A nanobody against the PTS transporter subunit EIIB of Pseudostreptobacillus hongkongensis

An aspartate on a short strand lies at the center of the binding site on the PTS transporter subunit EIIB of Pseudostreptobacillus hongkongensis, and all three binding loops of the starting nanobody reach it. Every complex described here is a computed model, and every outcome is a prediction rather than a measurement.

Target sequence: MAMFMSDEARALLIYEGIGKKENVDSLENCSTRIRVGVNNLDIINRNLLLEAGAKDIVIVGEDGVQIVMGNKTVPVMEELKKIMK

Starting nanobody: QVQLVESGGGLVQAGGSLRLSCAASRRDDNTRIMAWFRQAPGKEREFVAKIKVKTGRTTYGDSVKGRFTISRDKGKNTVYLQMDSLKPEDTAVYYCAANVMVYIGGGVEFTYYWGQGTQVTVSS

Predicted structure:
């Protein structure tokens, strides 16, 4: 049986993995990365981000997380913004 | 919509100090970050400092670390930039900014609102 993950399912994993709305101060993207400003880096769950399909997870400074998603970046980001409402 | 008004700019000799203020027109519970940026003639806008509203954590641009301090009134409507040991290269228009979480089309966006700017001129 072949399985695939929807953009919404990926976004839910990312939402949990970045610590939900309470931990997010900013959210933006380029063509290949979701860029998150967070209050607390210690609660980032890397395993959930990898499960969501992150190709890499880059910590920037004291409060930045870049989630490398490649061509899934834009559609997953659109779903993530809806989840954060 | 948040409106931001800067004050405290002016002319100062190198080595001197200035304190900039930024008043928000009203409290906005969705404001996540308050920040200062600057733009010198012929250059791109440069990040100076930010403060996270929830935690109070501060971050500084490399060119101002150790000389500038961002702080915030606990009443939550005013942010300050204390500028010490000023240099001629600090000459710029300084802008207050707020990053605010807003709802658009059933989702969220994080949007910067900008003040009009205040001129700081540092002479030798």
């Amino acid at each position: 049986m072949a399985m695939f993950m929807s953009d919404e399912a990926r976004a839910l994993l990312i939402y949990e993995g970045i610590g939900k709305k309470e931990n997010v101060d900013s959210l933006e993207n380029c063509s290949t990365r979701i860029r998150v400003g967070v209050n607390n880096l210690d609660i980032i769950n890397r395993n959930l981000l990898l499960e969501a399909g992150a190709k890499d997870i880059v910590i920037v400074g004291e409060d930045g997380v870049q989630i490398v998603m490649g061509n899934k970046t834009v559609p997953v980001m659109e779903e993530l913004k809806k989840i954060m409402k | 919509q948040v409106q931001l008004v800067e004050s405290g700019g002016g002319l100062v000799q190198a080595g001197g100090s200035l304190r900039l203020s930024c008043a928000a027109s009203r409290r906005d519970d969705n404001t996540r970050i308050m920040a200062w940026f600057r733009q010198a003639p012929g250059k791109e806008r440069e990040f100076v400092a930010k403060i996270k509203v929830k935690t109070g954590r501060t971050t500084y641009g490399d060119s101002v670390k150790g000389r500038f301090t961002i702080s915030r009134d606990k009443g939550k409507n005013t942010v300050y930039l204390q500028m010490d040991s000023l240099k001629p290269e600090d000459t710029a228009v300084y802008y207050c900014a707020a990053n605010v979480m807003v709802y658009i089309g059933g989702g969220v966006e994080f949007t910067y609102y900008w003040g009009q700017g205040t001129q700081v001129t540092v002479s030798s």

Numbering runs sequentially along each chain, without an antibody scheme. The aspartate is the target's Asp25. The binder's Arg32 and Ile33, in CDR1, rest against it, while Lys52 in CDR2 forms salt bridges with both it and the target's Asp63. In CDR3, Phe110 covers the target's Val24 to Leu27 and Met84, and Val108 and Glu109 meet a lysine-rich helix at the target's Lys81. All replacements are made in the binder, and each mutant is built from and compared with the best design so far.

The first mutant, K54R, replaces a CDR2 lysine that hydrogen bonds to the backbone of the target's Glu22. Predicted affinity is essentially unchanged, and the lysine stays. Arginine makes the same bond, so the two long, positive side chains appear interchangeable here.

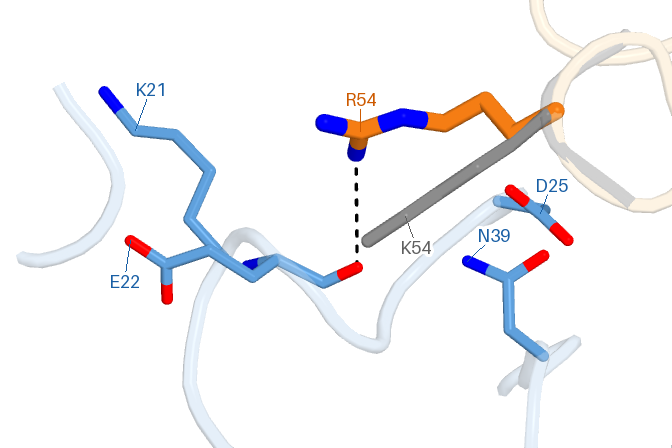
K54R near the target's Lys21, Glu22, Asp25 and Asn39, with the old side chain gray, the new one orange and target residues blue. Dashes in these pictures mark polar contacts in a single prediction; a bond that most other predictions lack is treated as absent in the text.

T55I/Y103T changes a CDR2 threonine lying against the target's Asn39 and a CDR3 tyrosine lying against its Lys85. Predicted binding is stronger, and both replacements are carried forward. Ile55 keeps the Asn39 contact, while Thr103 only grazes Lys85. The binder's Lys52 and Arg57 gain hydrogen bonds to the target backbone at Val38 and Asn39, respectively, although Lys54 loses its bond to Glu22. A better seating of CDR2 may explain the gain, but neither replacement can be credited alone.

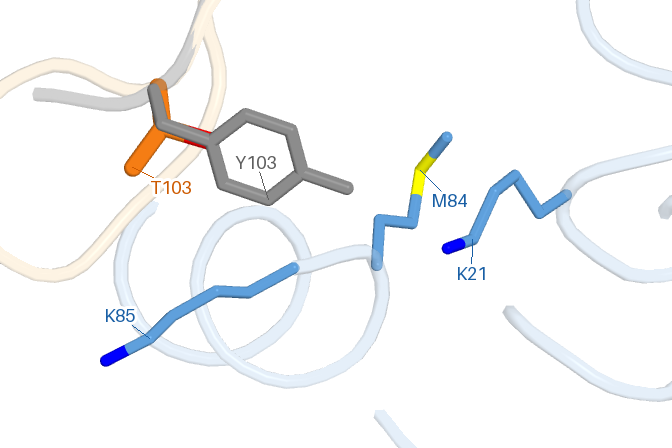
Y103T beside the target's Lys21, Met84 and Lys85.

R32M/M101E/F110Y alters the arginine on the target's Asp25, the methionine on its Lys21 and the phenylalanine spanning its strand and Met84. Predicted affinity falls sharply, and the mutant is discarded. The model cannot place it reliably, so its contacts are unknown. Lost positive charge near Asp25 or a hydroxyl forced into a snug pocket could each be responsible.

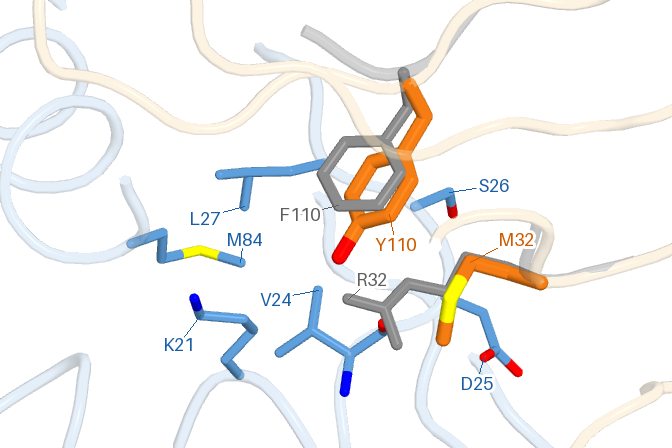
F110Y and R32M, laid onto the earlier pose, with the target's Lys21, Val24 to Leu27 and Met84.

I33M/I55S/F110Y pairs the same tyrosine with replacements of the isoleucines that touch the target's Asp25 and Asn39. Predicted binding is much weaker, and nothing is retained. Again no dependable complex emerges. Suspicion falls on the shared F110Y, since burying a hydroxyl without a partner is costly, though that replacement is never tested alone.

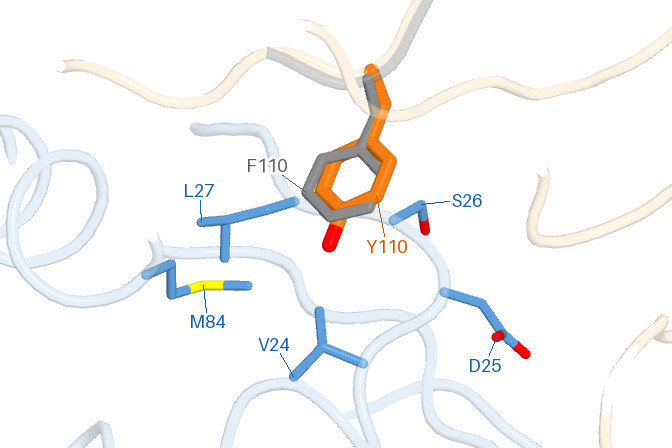
F110Y, laid onto the earlier pose, with the target's Val24 to Leu27 and Met84.

In K54I/Y112I, the outgoing lysine now only brushes the target's Glu22, and the CDR3 tyrosine has no lasting contact with the target. Predicted affinity rises, making this the best design so far. Ile54 lightly touches Glu22 and Asn39, Ile112 stays off the interface, and the binder's Asn99 gains a hydrogen bond to the backbone of Asp25. The benefit may be indirect, through the arrangement of the loops.

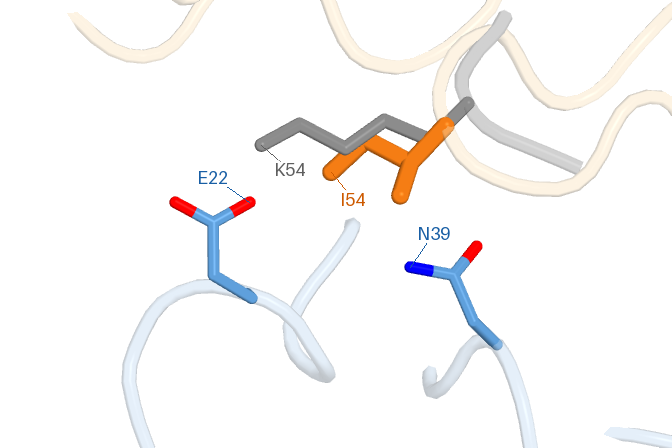
K54I beside the target's Glu22 and Asn39.

I55T/M101L/I112Y restores the original residues at position 55, against the target's Asn39, and position 112, away from the target, and replaces the methionine on its Lys21. The result is a large fall in predicted affinity, and the mutant is set aside. Thr55 and Leu101 reach the same partners as before, and Tyr112 reaches none, so the contacts do not explain the loss.

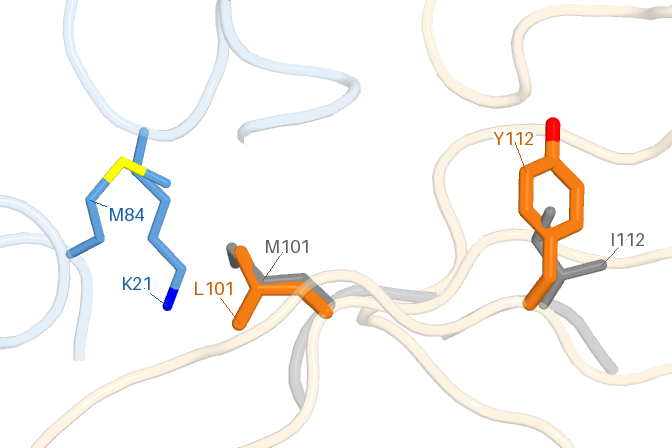
M101L and I112Y, with the target's Lys21 and Met84.

R32K/V53P/I55T replaces an arginine that by now hydrogen bonds to the target's Lys21 backbone as well as touching Asp25, a valine without steady target contact, and the isoleucine on Asn39. Predicted binding weakens, so the earlier design stands. Lys32 touches Asp25 but lacks the backbone bond, Thr55 still meets Asn39, and the binder's Lys52 settles against Asp25. The missing bond, a proline constraining CDR2 or the more polar residue at position 55 could all contribute.

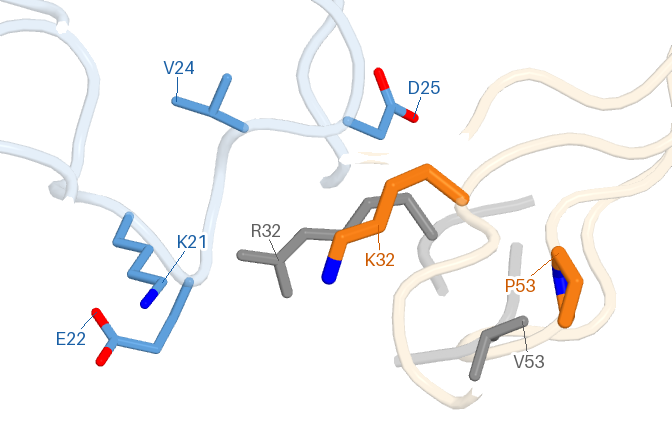
R32K and V53P, with the target's Lys21, Glu22, Val24 and Asp25.

G106D gives a side chain to a CDR3 glycine that skims the target's Lys82 and Lys85. Predicted binding strengthens, and the aspartate is kept. It lies against Lys82 and forms a salt bridge with it, while the backbone of the binder's Gly105 gains a hydrogen bond to Lys85. This gain belongs to a single replacement, and probably reflects negative charge complementing the lysine-rich helix.

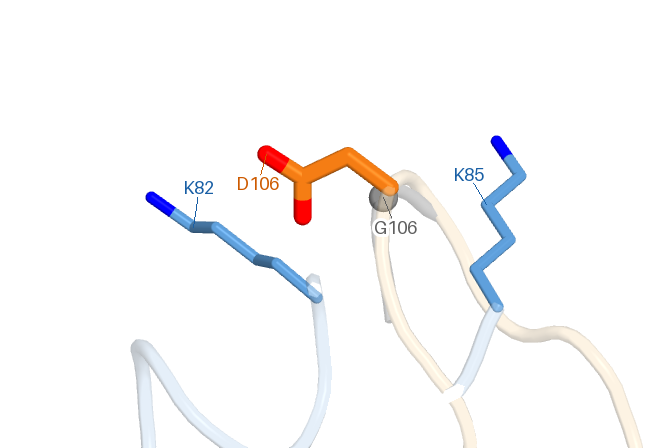
G106D beside the target's Lys82 and Lys85.

D28N removes the charge from a CDR1 aspartate that makes no steady contact with the target. Predicted affinity holds level, and the best design so far is unchanged. The asparagine also stays clear of the target. The binder's Lys52 loses its bond to the target's Val38 backbone, apparently at little cost.

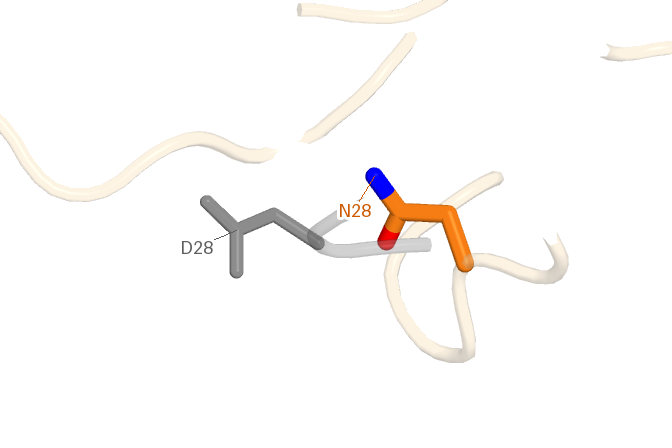
D28N, with the old binder laid onto the new pose and no target residue close enough to draw.

T103I replaces the threonine that now rests on the target's Lys85. There is no appreciable change in predicted binding, and threonine remains. Isoleucine makes the same contact, which suggests that the hydroxyl matters little.

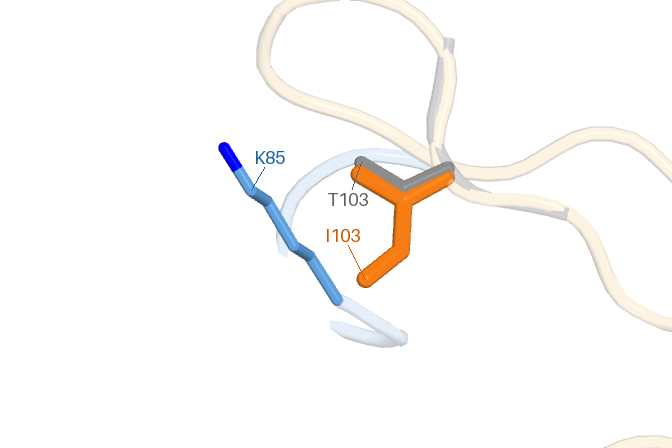
T103I beside the target's Lys85.

D28N/I55V/N99R revisits the aspartate outside the interface, shortens the isoleucine on the target's Asn39 and replaces the asparagine bonded to its Asp25 backbone. Predicted affinity rises, and all three are carried forward. Val55 keeps the Asn39 contact, while Arg99 gives up the backbone bond and lies against the target's Ser26. Since D28N alone made no difference, the gain probably comes from one or both of the others. Positive charge near Asp25 may help, although Arg99 forms no salt bridge.

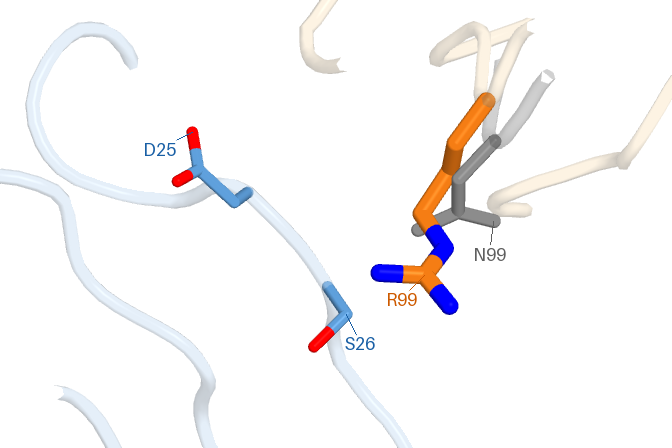
N99R beside the target's Asp25 and Ser26.

V55D/R57K/R99T changes the valine on the target's Asn39, the arginine bonded to that residue's backbone and the arginine on its Ser26. Predicted binding is far weaker, and the mutant is dropped. Lys57 preserves the hydrogen bond, but Asp55 has only slight contact with Asn39, and Thr99 leaves Ser26 and just reaches Asp25. The mutant loses packing and becomes more negative opposite an acidic part of the target, and both effects plausibly count against it.

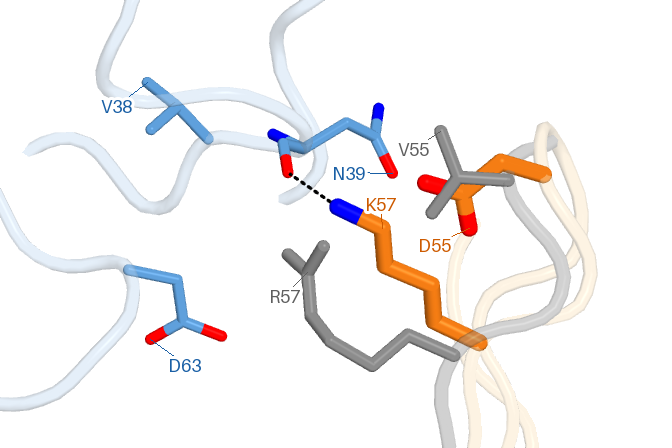
R57K and V55D, with the target's Val38, Asn39 and Asp63.

I54W/G107S enlarges an isoleucine that has come to rest on the target's Glu22 and a glycine that skirts its Lys81, Lys82 and Lys85. Predicted affinity falls, and neither is adopted. Trp54 leaves Glu22 and only grazes Asn39, while Ser107 lies against Lys81. The binder's Arg32 loses a hydrogen bond to the target's Val24 backbone, and Met101 loses contact with Lys21, so the added bulk may shift the loops.

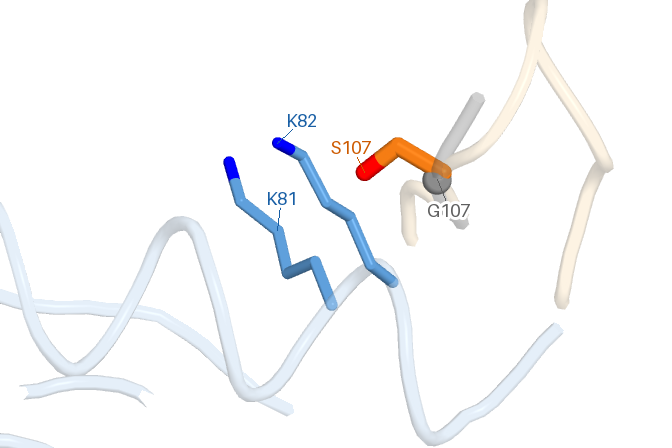
G107S beside the target's Lys81 and Lys82.

K50Q/M101P/G105D replaces a lysine now only marginally touching the target's Asp63, the methionine on its Lys21 and the glycine whose backbone bonds to its Lys85. A steep fall in predicted affinity rules the mutant out. None of the new residues holds a steady contact, and the binder's Val108 loses Lys85. Introducing proline and removing glycine may distort CDR3, so an acidic residue near the lysines is evidently no guarantee of a salt bridge.

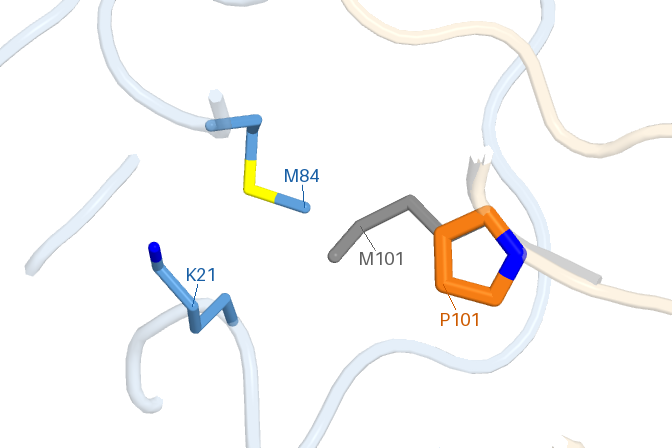
M101P, with the target's Lys21 and Met84.

V108W replaces a valine that sits against the target's Lys81, Met84 and Lys85 and shares a backbone hydrogen bond with Lys81. Predicted binding becomes much weaker, and valine stays. Tryptophan keeps that bond, reaches the target's Val24 and Leu27 and bonds to its Ile83 backbone. However, the binder's Thr103, Asp106 and Glu109 lose their packing against Lys85, Lys82 and Lys81, respectively. The large ring seems to win its own contacts by prying the surrounding loop from the helix.

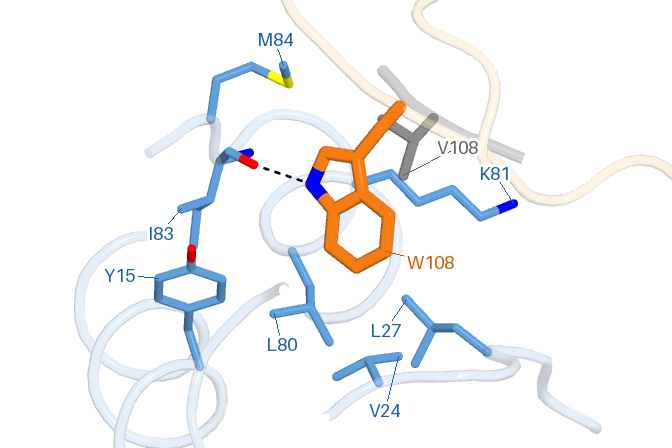
V108W among the target's Tyr15, Val24, Leu27, Leu80, Lys81, Ile83 and Met84.

K52E/D106W replaces the lysine that bridges the target's Asp25 and Asp63 and bonds to its Val38 backbone, along with the aspartate paired with its Lys82. Predicted affinity falls a long way, and both are rejected. The nanobody docks differently, with Glu52 at the target's Met5 and Ser6 and Trp106 brushing its Arg46, Asn47 and Leu50. Losing the salt bridges and setting a negative charge opposite the aspartates probably makes the original site unfavorable.

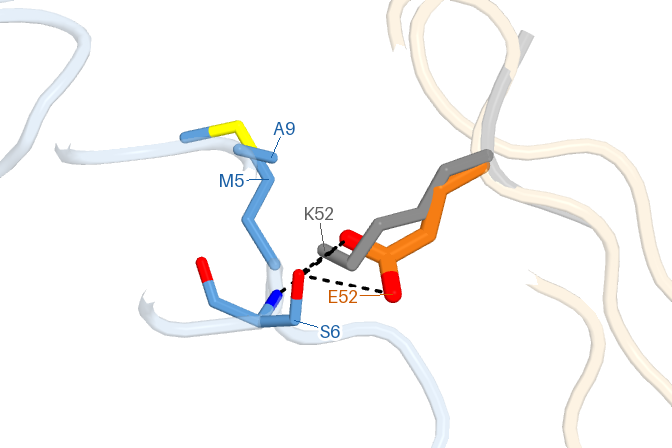
K52E, with the old binder laid onto the new pose, near the target's Met5, Ser6 and Ala9.

V102E/T111I changes two CDR3 residues without steady target contacts. Predicted binding stays about the same, and neither is carried forward. The new side chains also remain off the interface, which probably explains the tolerance.

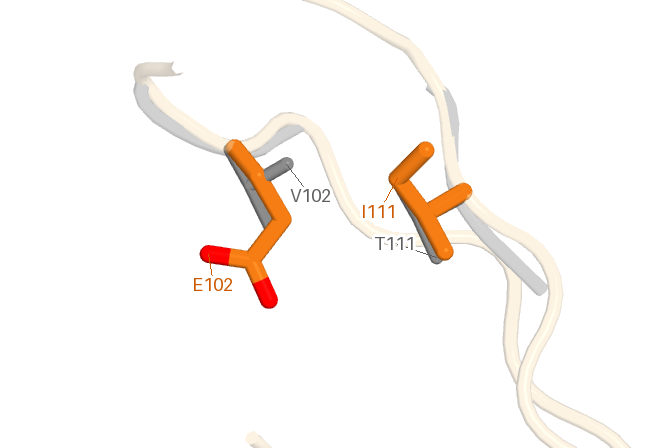
V102E and T111I, with no target residue close enough to draw.

The best design overall carries D28N/K54I/T55V/N99R/Y103T/G106D/Y112I. Its predicted binding is far stronger than that of the starting nanobody, and its interface is modeled with confidence.

Final nanobody: QVQLVESGGGLVQAGGSLRLSCAASRRNDNTRIMAWFRQAPGKEREFVAKIKVIVGRTTYGDSVKGRFTISRDKGKNTVYLQMDSLKPEDTAVYYCAARVMVTIGDGVEFTIYWGQGTQVTVSS

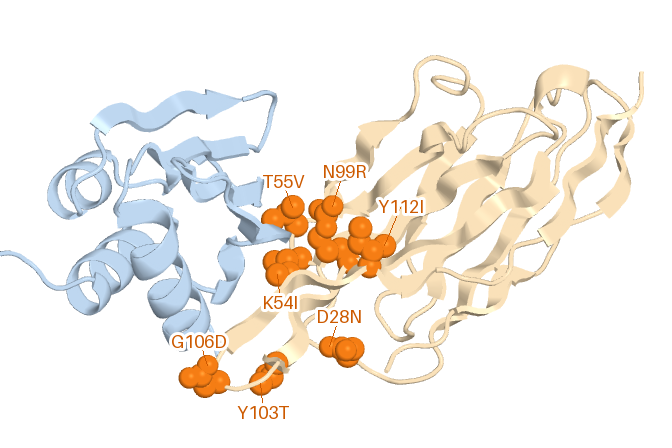
The whole final complex, with the target pale blue, the binder pale orange and side chains that differ from the start as orange spheres.

The predictions favor a binder that matches the two charged regions of this site. On the acidic side, that means Lys52 between the target's Asp25 and Asp63, Arg32 and Ile33 against Asp25, Arg57 at the Asn39 backbone and Arg99 by Ser26. Compact nonpolar residues appear to suit positions 54 and 55, against the target's Glu22 and Asn39. On the basic side, the binder's Asp106 and Glu109 pair with the target's Lys82 and Lys81. Between these regions, the favored design keeps Phe110 over the target's strand and Met84, Met101 on its Lys21 and a small Val108 against the helix. Position 103 accepts threonine or isoleucine, and positions 28, 102 and 111 tolerate the changes tried.

The clearest thing to avoid is tryptophan at position 108. Mutants carrying several replacements also argue, less directly, against negative charge at 52 or 55, polar residues at 55, tyrosine at 110, tryptophan at 54, and loss of Met101 or the glycines at 105 and 107. A new contact is predicted to help most when it leaves the neighboring contacts in place.